# Mutating a nanobody against a DUF4286 protein

The target is a DUF4286 domain-containing protein from Bacteroidales.

Target sequence: MHLINTSFHAAKPIADAIIGDVRTILMPLMTGSSLFTDIVMAEILVEVDPDCKSFTLQGKADDLNKAMEWFQHEGQEFFNGLHRRYGQNVVYFTTPMRII

Starting nanobody, numbered sequentially along the chain: EVQLQASGGGLVQAGGSLRLSCAASGRTEYTFSMAWFRQAPGKEREFVTAISTISGTTSYTDSVKGRFTISRDNAKNTVYLEMNSLKPEDTAVYYCATAAGFGGPSGVPRAYVQYWGQGTQVTVSS

Here is the predicted structure of the unmutated complex.
């Protein structure tokens, strides 16, 4: 069993909009894929950069390769949309982990 | 645990081309992307391009799009950077890097790099 974590780091003025888009667009796409379970989004409470808000999206996956490929193909349109709208004011990084 | 050996740098005139390579060795089973960064004199190391080791998906910083191409030889754990239409502002030390994940079109943030290569100098004269 794997945990797929995506960290988002966004400028504060746009962060709530991105959280909304993750909740209303990306999370339903992940659910509809049937590759992920126990999908959760969480805010990182420690503020390393006072101009940014950081949050994570996590989902469990049995098949690591299919889950990572999903993020780079089927999920890519969502991330392309963030890049078109916000450019460098949002960065994100997807990290696969094994549940131990 | 991962060693990166970059090569192919050198001196070239503006408008010229270079091909960099970076071979990864050691425990590469958790390397999910490979990237090139560069550092010009007096500047911070910046992202140039990356490729996913799973899907082959690529990303590029805006200043190199259309001129630079990253590719990967899966069998040799080697990435290549084909640099065309080189400009004096491309002058930098180029670093190969690995990460235990991948970013989207915005590239790999420096904080997520696991291992760095030694770097190879690229100098573009006018």

Every structure here, and every verdict on whether binding rises, falls or holds, is computed rather than measured.

## Y30K+I54S+V108A

Q: Could you tell me whether Y30K+I54S+V108A tends to improve or spoil binding?

A: It is predicted to spoil it badly, and the mutant cannot be placed reliably on the target. The starting nanobody remains the template, the best design so far, on which each mutant is built and against which it is judged. Its I54 rests on target M68 and E69, its V108 meets target F93, and its Y30 grazes target R98. Shrinking both aliphatic side chains probably sacrifices hydrophobic packing.

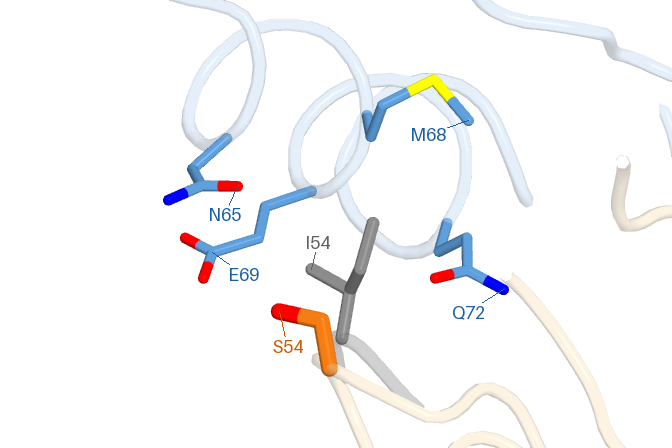
I54S laid onto the template's pose, with the old side chain gray, the new one orange and target N65, M68, E69 and Q72 blue. These views use one predicted model apiece and draw its polar contacts as dashes; the text follows the consensus of the predictions, so the two can differ.

## T57S+V108I+Y112R

Q: Does T57S+V108I+Y112R raise binding?

A: It doesn't; predicted binding is about flat, so the template stays. Binder I108 and R112 both keep contact with target F93, while the hydrogen bond from position 112 moves from target H9 to S7. Binder S57 bonds to the backbone of target Q72, but other contacts lapse, including binder I54 against target M68. Gains and losses may cancel.

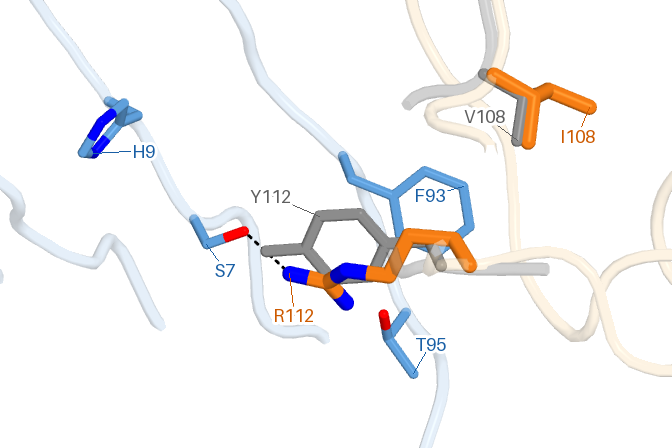
Y112R and V108I beside target S7, H9, F93 and T95.

## T57R+P105T+Y112F

Q: How does T57R+P105T+Y112F rate as a modification?

A: Harmful to predicted binding, most likely. Binder P105 nestles among target F79, N80, H83 and Y92, whereas the more polar threonine keeps only H83. Binder F112 stays on target F93 but lacks the hydroxyl that bonds to H9. New contacts from binder R57 to target Q76 and the Q72 backbone apparently cannot compensate.

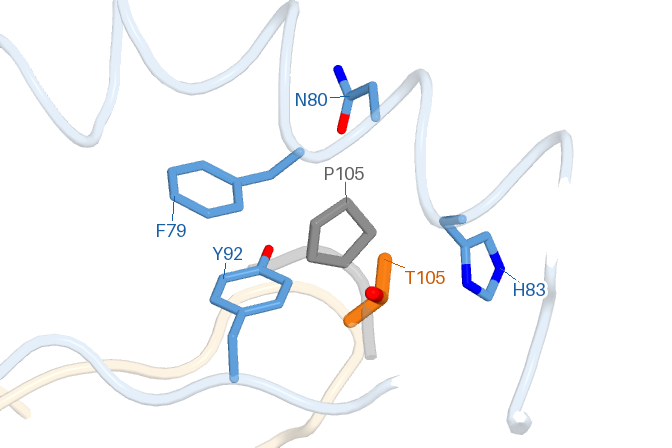
P105T among target F79, N80, H83 and Y92.

## G101H+S106T+Y112S

Q: Is G101H+S106T+Y112S tolerated without loss of affinity?

A: No, much of the predicted affinity is lost, and no convincing complex emerges. Template G101 skims target residues 93 to 96, where histidine may not fit. Serine at binder 112 is probably too short to cover target F93, and S106T could disturb a hydrogen bond to target H83.

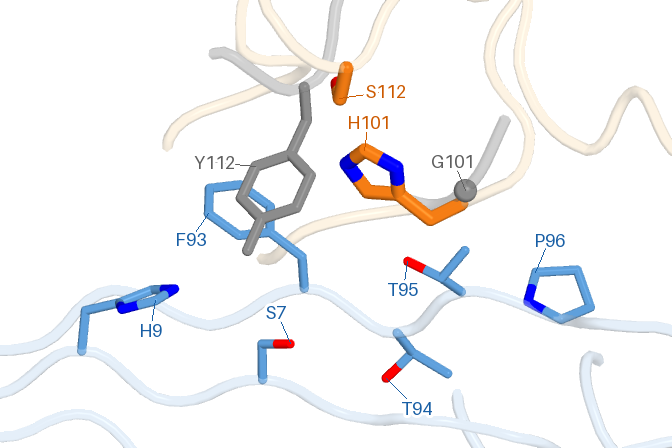
G101H and Y112S near target H9, F93, T94 and P96.

## S55T+G107P+V108F

Q: Should I expect S55T+G107P+V108F to boost binding?

A: No, expect a decline. Binder T55 keeps a hydrogen bond to target Q72 and now leans on E69, but neither P107 nor F108 in the binder holds a lasting contact, so valine's packing on target F93 is gone. Binder P105 also trades target N80 and Y92 for Q88 and V91, suggesting that the CDR3 loop shifts.

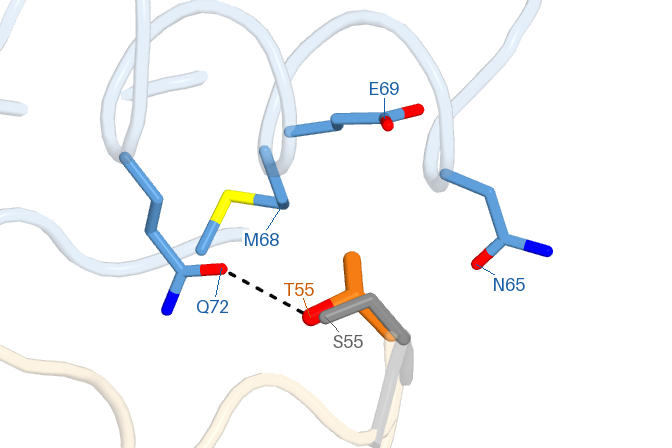
S55T near target E69 and Q72, with the old binder laid onto the new pose.

## F32R+S106K+Y112I

Q: Does F32R+S106K+Y112I tend to improve or spoil binding?

A: It spoils predicted binding severely, leaving the mutant's position uncertain. Template F32 lies against target P96, a nonpolar partner that probably suits a ring better than a charged arginine. The other mutations remove the hydroxyls that bond to target H83 and H9.

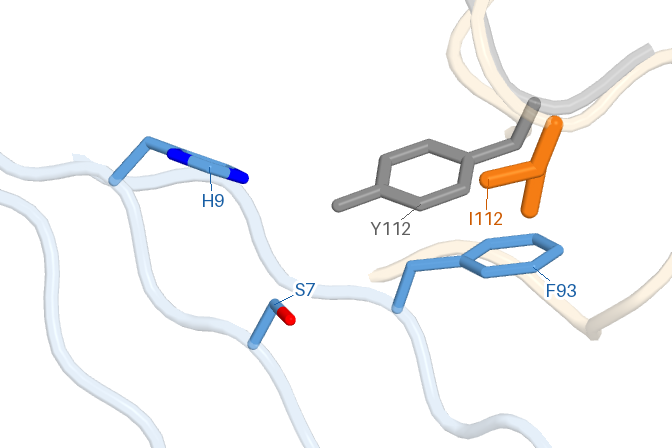
Y112I overlaid on the template's pose, near target S7, H9 and F93.

## F32Y+G103D+Y112I

Q: Would you say F32Y+G103D+Y112I raises binding?

A: It doesn't; it lowers predicted binding sharply, with no dependable bound structure. F32Y adds only a hydroxyl, but G103D puts a charge where the loop brushes target Y92 and F93, and Y112I takes an aromatic ring away from that same F93. Any of these could contribute.

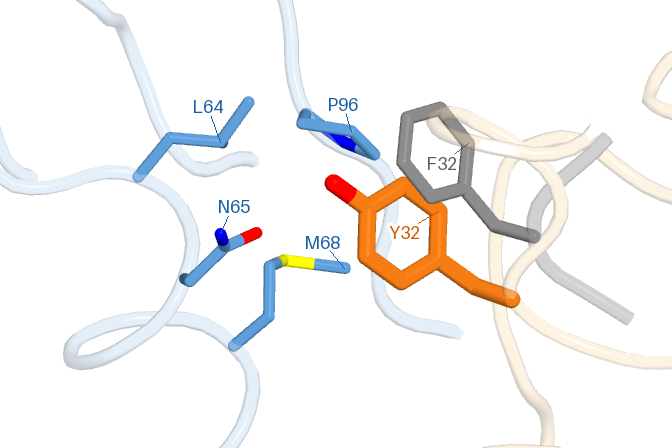
F32Y beside target L64, N65, M68 and P96.

## F102N+G103Y+Y112M

Q: How would you rate F102N+G103Y+Y112M?

A: Very harmful, by prediction, and the mutant finds no clear seat. Template F102 fits among target M68, F71, Q72 and T94, while its backbone hydrogen-bonds to that of T94. Small, polar asparagine is unlikely to fill this space between helix and strand, though the other mutations may share the blame.

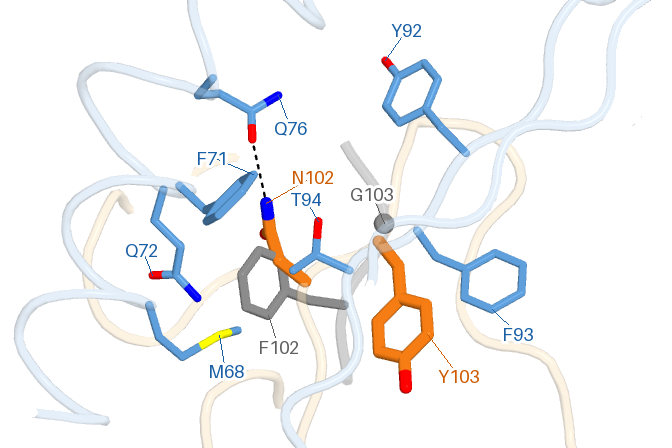
F102N and G103Y with target M68, F71, Q72, Y92 and T94.

## A100W+G101Y+P105S

Q: Can the binder take A100W+G101Y+P105S without losing affinity?

A: No, computed affinity falls steeply and the binding mode is unresolved. Two large aromatics replace small residues that skirt target T95 and P96, possibly pushing CDR3 off the strand. Serine also offers less nonpolar surface than proline to target F79 and Y92.

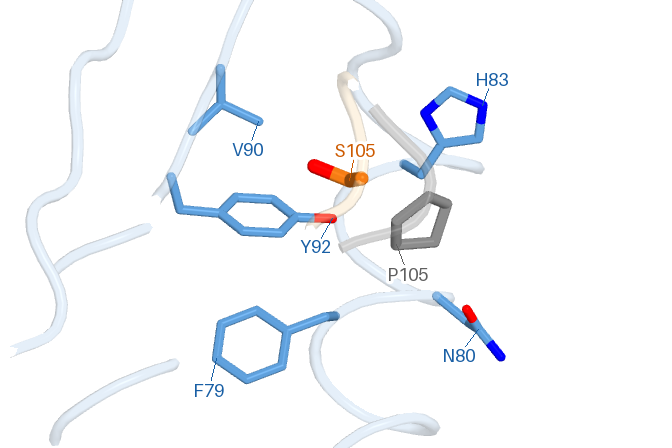
P105S superposed on the template's pose, by target F79, N80, H83 and Y92.

## G101P+G103S+P109G

Q: Is a boost in binding likely from G101P+G103S+P109G?

A: No, expect a large decline, with no trustworthy complex to inspect. The binder's glycines on either side of F102 may allow backbone angles that seat its ring, and proline especially restricts such angles. P109G also removes a side chain that rests on target F93.

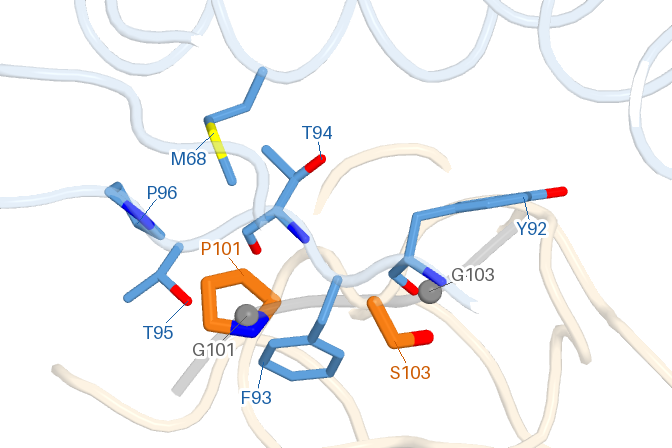
G101P and G103S laid onto the template's pose, along target Y92, F93, T94, T95 and P96.

## A100P+P105L+Y112F

Q: Could you say whether A100P+P105L+Y112F improves or spoils binding?

A: It is predicted to improve it, and this mutant becomes the template. Binder L105 lies against target N80 and H83, and binder F112 keeps target F93 while giving up the H9 bond. Like alanine, P100 only grazes target T95 and P96, but it may stiffen the loop.

Elsewhere, binder Y30 and F32 gain packing on target L64 and M68 respectively, and target Q72 gains a hydrogen bond from the backbone of binder I54 while losing one from S52. The mutated residues add no partners themselves, so the benefit may lie in this resettling. No single mutation can be credited.

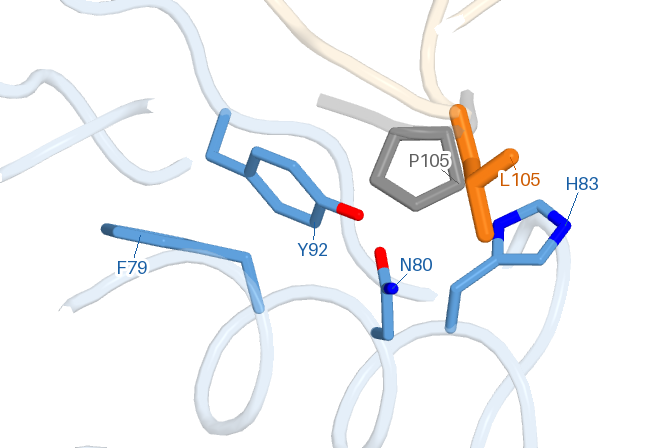
P105L among target F79, N80, H83 and Y92.

## I54L+T57V+F102Y

Q: Does I54L+T57V+F102Y raise binding over the new template?

A: It doesn't; it lowers modelled binding. Binder Y102 retains the backbone bond to target T94 but packs only against Q72, perhaps because its hydroxyl is unwelcome near nonpolar M68 and F71. Binder L54 keeps target M68 but loses E69 and Q72, and V57 cannot make threonine's hydrogen bond to target Q76.

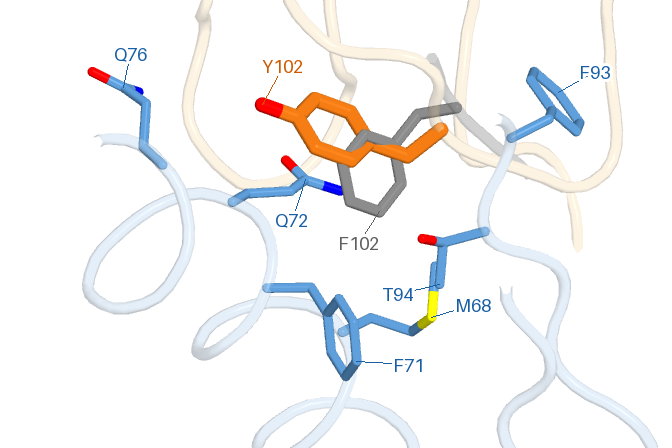
F102Y with target M68, F71, Q72 and T94.

## F102Y+L105F+V108F

Q: What rating does F102Y+L105F+V108F deserve?

A: Very harmful to predicted binding, most likely; no credible docking results. All three mutations enlarge CDR3 side chains that already touch the target, around F71, H83 and F93 respectively. Crowding is a plausible cause.

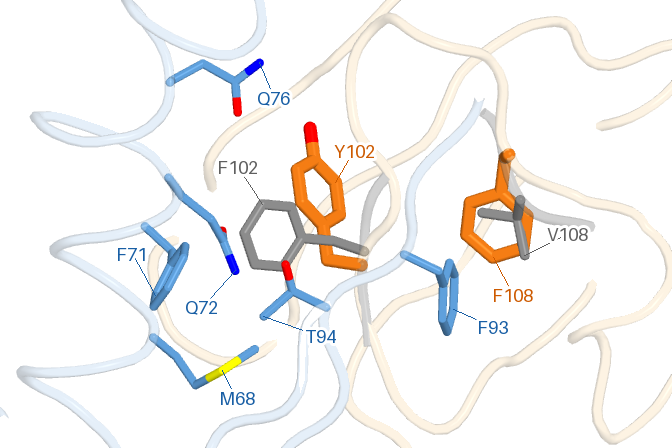
F102Y and V108F near target M68, F71, Q72 and F93.

## F32V+F102N+G103M

Q: Is F32V+F102N+G103M tolerated with affinity intact?

A: No, a heavy loss is predicted, and the mutant has no well-defined placement. Template F32 and F102 both press on target M68, so replacing both rings probably strips its hydrophobic cover. Methionine at binder 103 also adds bulk beside the target strand.

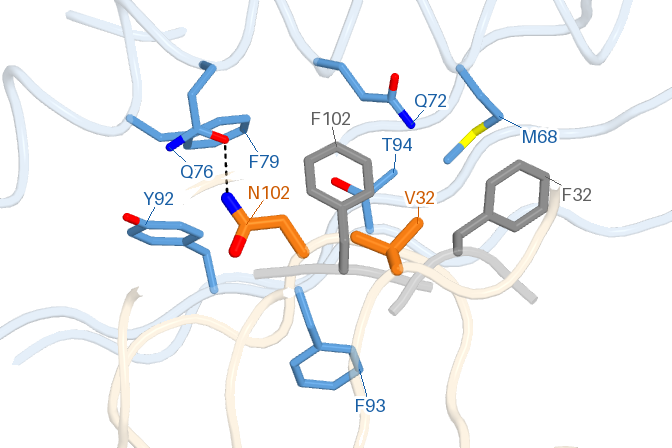
F102N and F32V with target M68, Q72, F93 and T94.

## F32V+S55G+S106G

Q: Should I expect stronger binding from F32V+S55G+S106G?

A: No, expect a steep decline. Binder V32 still reaches target P96 but no longer L64 or M68. Binder G55 loses serine's hydrogen bonds and packing with target Q72, and G106 lets go of target Y92. Binder S52 and T57 pick up bonds to target Q72, apparently too little to offset the thinner packing.

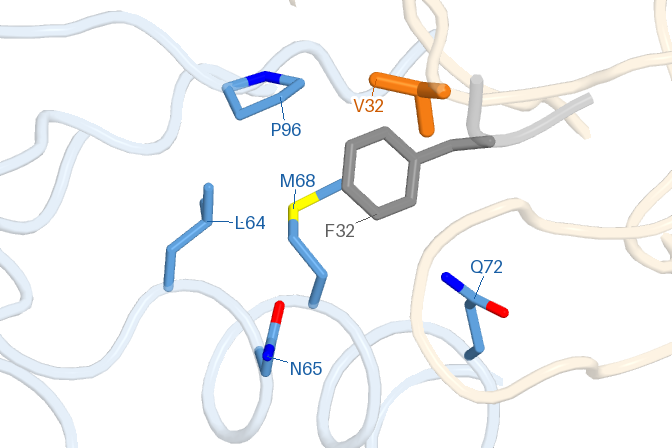
F32V beside target L64, M68 and P96.

## Y30E+F32I+S52A

Q: Will Y30E+F32I+S52A tend to improve binding or spoil it?

A: It tends to spoil it in the prediction. Binder E30 loses tyrosine's packing on target L64 and its bond to R98, forming no stable salt bridge despite the opposite charge. Binder I32 keeps only target P96, while position 52 stays marginal. The loss of aromatic reach from CDR1 is the likelier explanation.

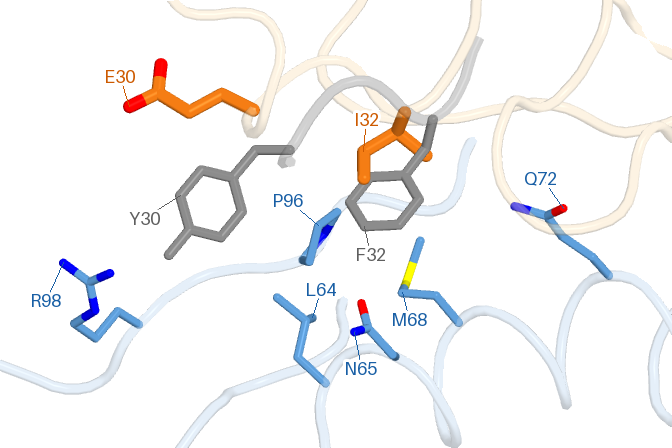
F32I and Y30E near target L64, M68, P96 and R98.

## T57Q+P100L+F112M

Q: Does T57Q+P100L+F112M raise binding?

A: It does, by a large predicted margin, and all three mutations enter the template. Where threonine bonds to target Q76, the longer Q57 lies along that residue and reaches target N80 with a hydrogen bond. Binder L100 lightly touches target M68 and P96, and flexible, nonpolar M112 maintains packing on target F93. Binder S55 loses its side-chain bond to target Q72.

Glutamine's reach may help, but the contacts do not fully explain so large a gain, and no mutation is tested alone.

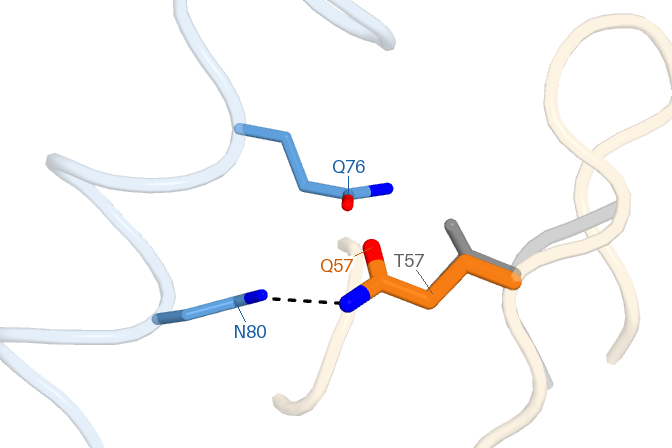
T57Q beside target Q76 and N80.

## I54Q+L105I+P109I

Q: How does I54Q+L105I+P109I rate?

A: Very harmful, the prediction suggests, with no reliable bound arrangement. I54Q brings a polar amide to the spot where isoleucine covers target M68. The new isoleucines branch close to the backbone and may reshape CDR3 where it meets target H83 and F93.

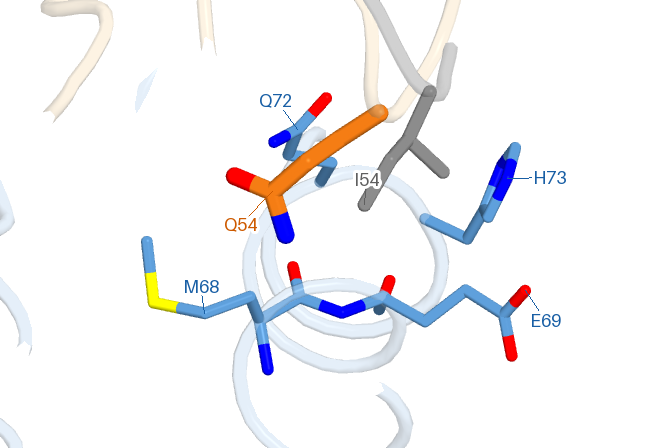
I54Q overlaid on the template's pose, near target M68, E69, Q72 and H73.

## F32I+I54Y+G103Q

Q: Is F32I+I54Y+G103Q tolerated without loss of affinity?

A: No, predicted affinity drops greatly, and the complex cannot be modelled with confidence. Two binder side chains that meet target M68 change shape together, one shrinking and one growing. Glutamine at binder 103 may also crowd target Y92 and F93.

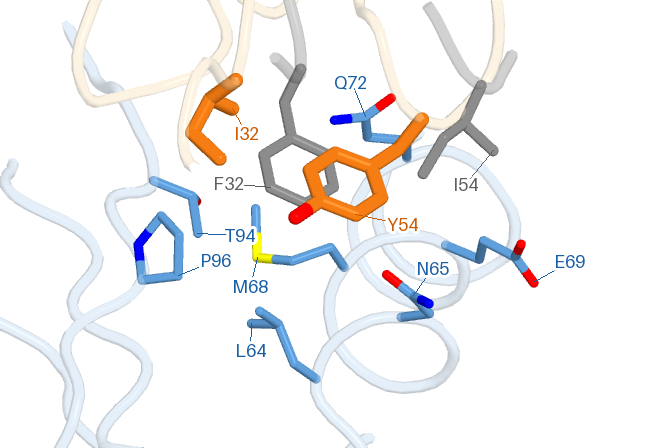
I54Y and F32I with target M68, E69, Q72 and P96.

## What this target wants

The best design carries T57Q+A100L+P105L+Y112M relative to the start. It is predicted to bind far better, and its modelled interface is moderately confident.

Final sequence: EVQLQASGGGLVQAGGSLRLSCAASGRTEYTFSMAWFRQAPGKEREFVTAISTISGQTSYTDSVKGRFTISRDNAKNTVYLEMNSLKPEDTAVYYCATALGFGGLSGVPRAMVQYWGQGTQVTVSS

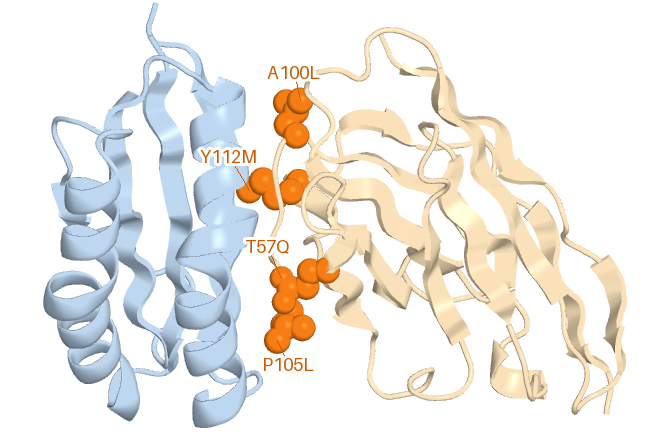
The whole final complex, with the target pale blue, the binder pale orange and the side chains of T57Q+A100L+P105L+Y112M as orange spheres.

Since mutations always come in groups, preferences at single positions are inferences. The predictions favor a hydrophobic center, with binder F102 among target M68, F71, Q72 and T94 and its backbone paired with T94. Around it, they favor aromatic Y30 and F32 over target L64, M68 and P96, isoleucine at 54 against the target helix, and nonpolar V108, P109 and M112 around target F93. Position 112 appears adaptable, as tyrosine, arginine, phenylalanine and methionine can all make that contact.

Toward the edges, the favored combination sets binder S55 at target Q72, Q57 at target Q76 and N80, L105 against target N80 and H83, and S106 at the backbone of target Y92, with leucine at binder 100.

The predictions argue against replacing binder F32, I54 or F102, even with close relatives, against putting phenylalanine at 108, and against giving G101 or G103 a side chain. Every mutant containing such a change is predicted to bind worse than its template.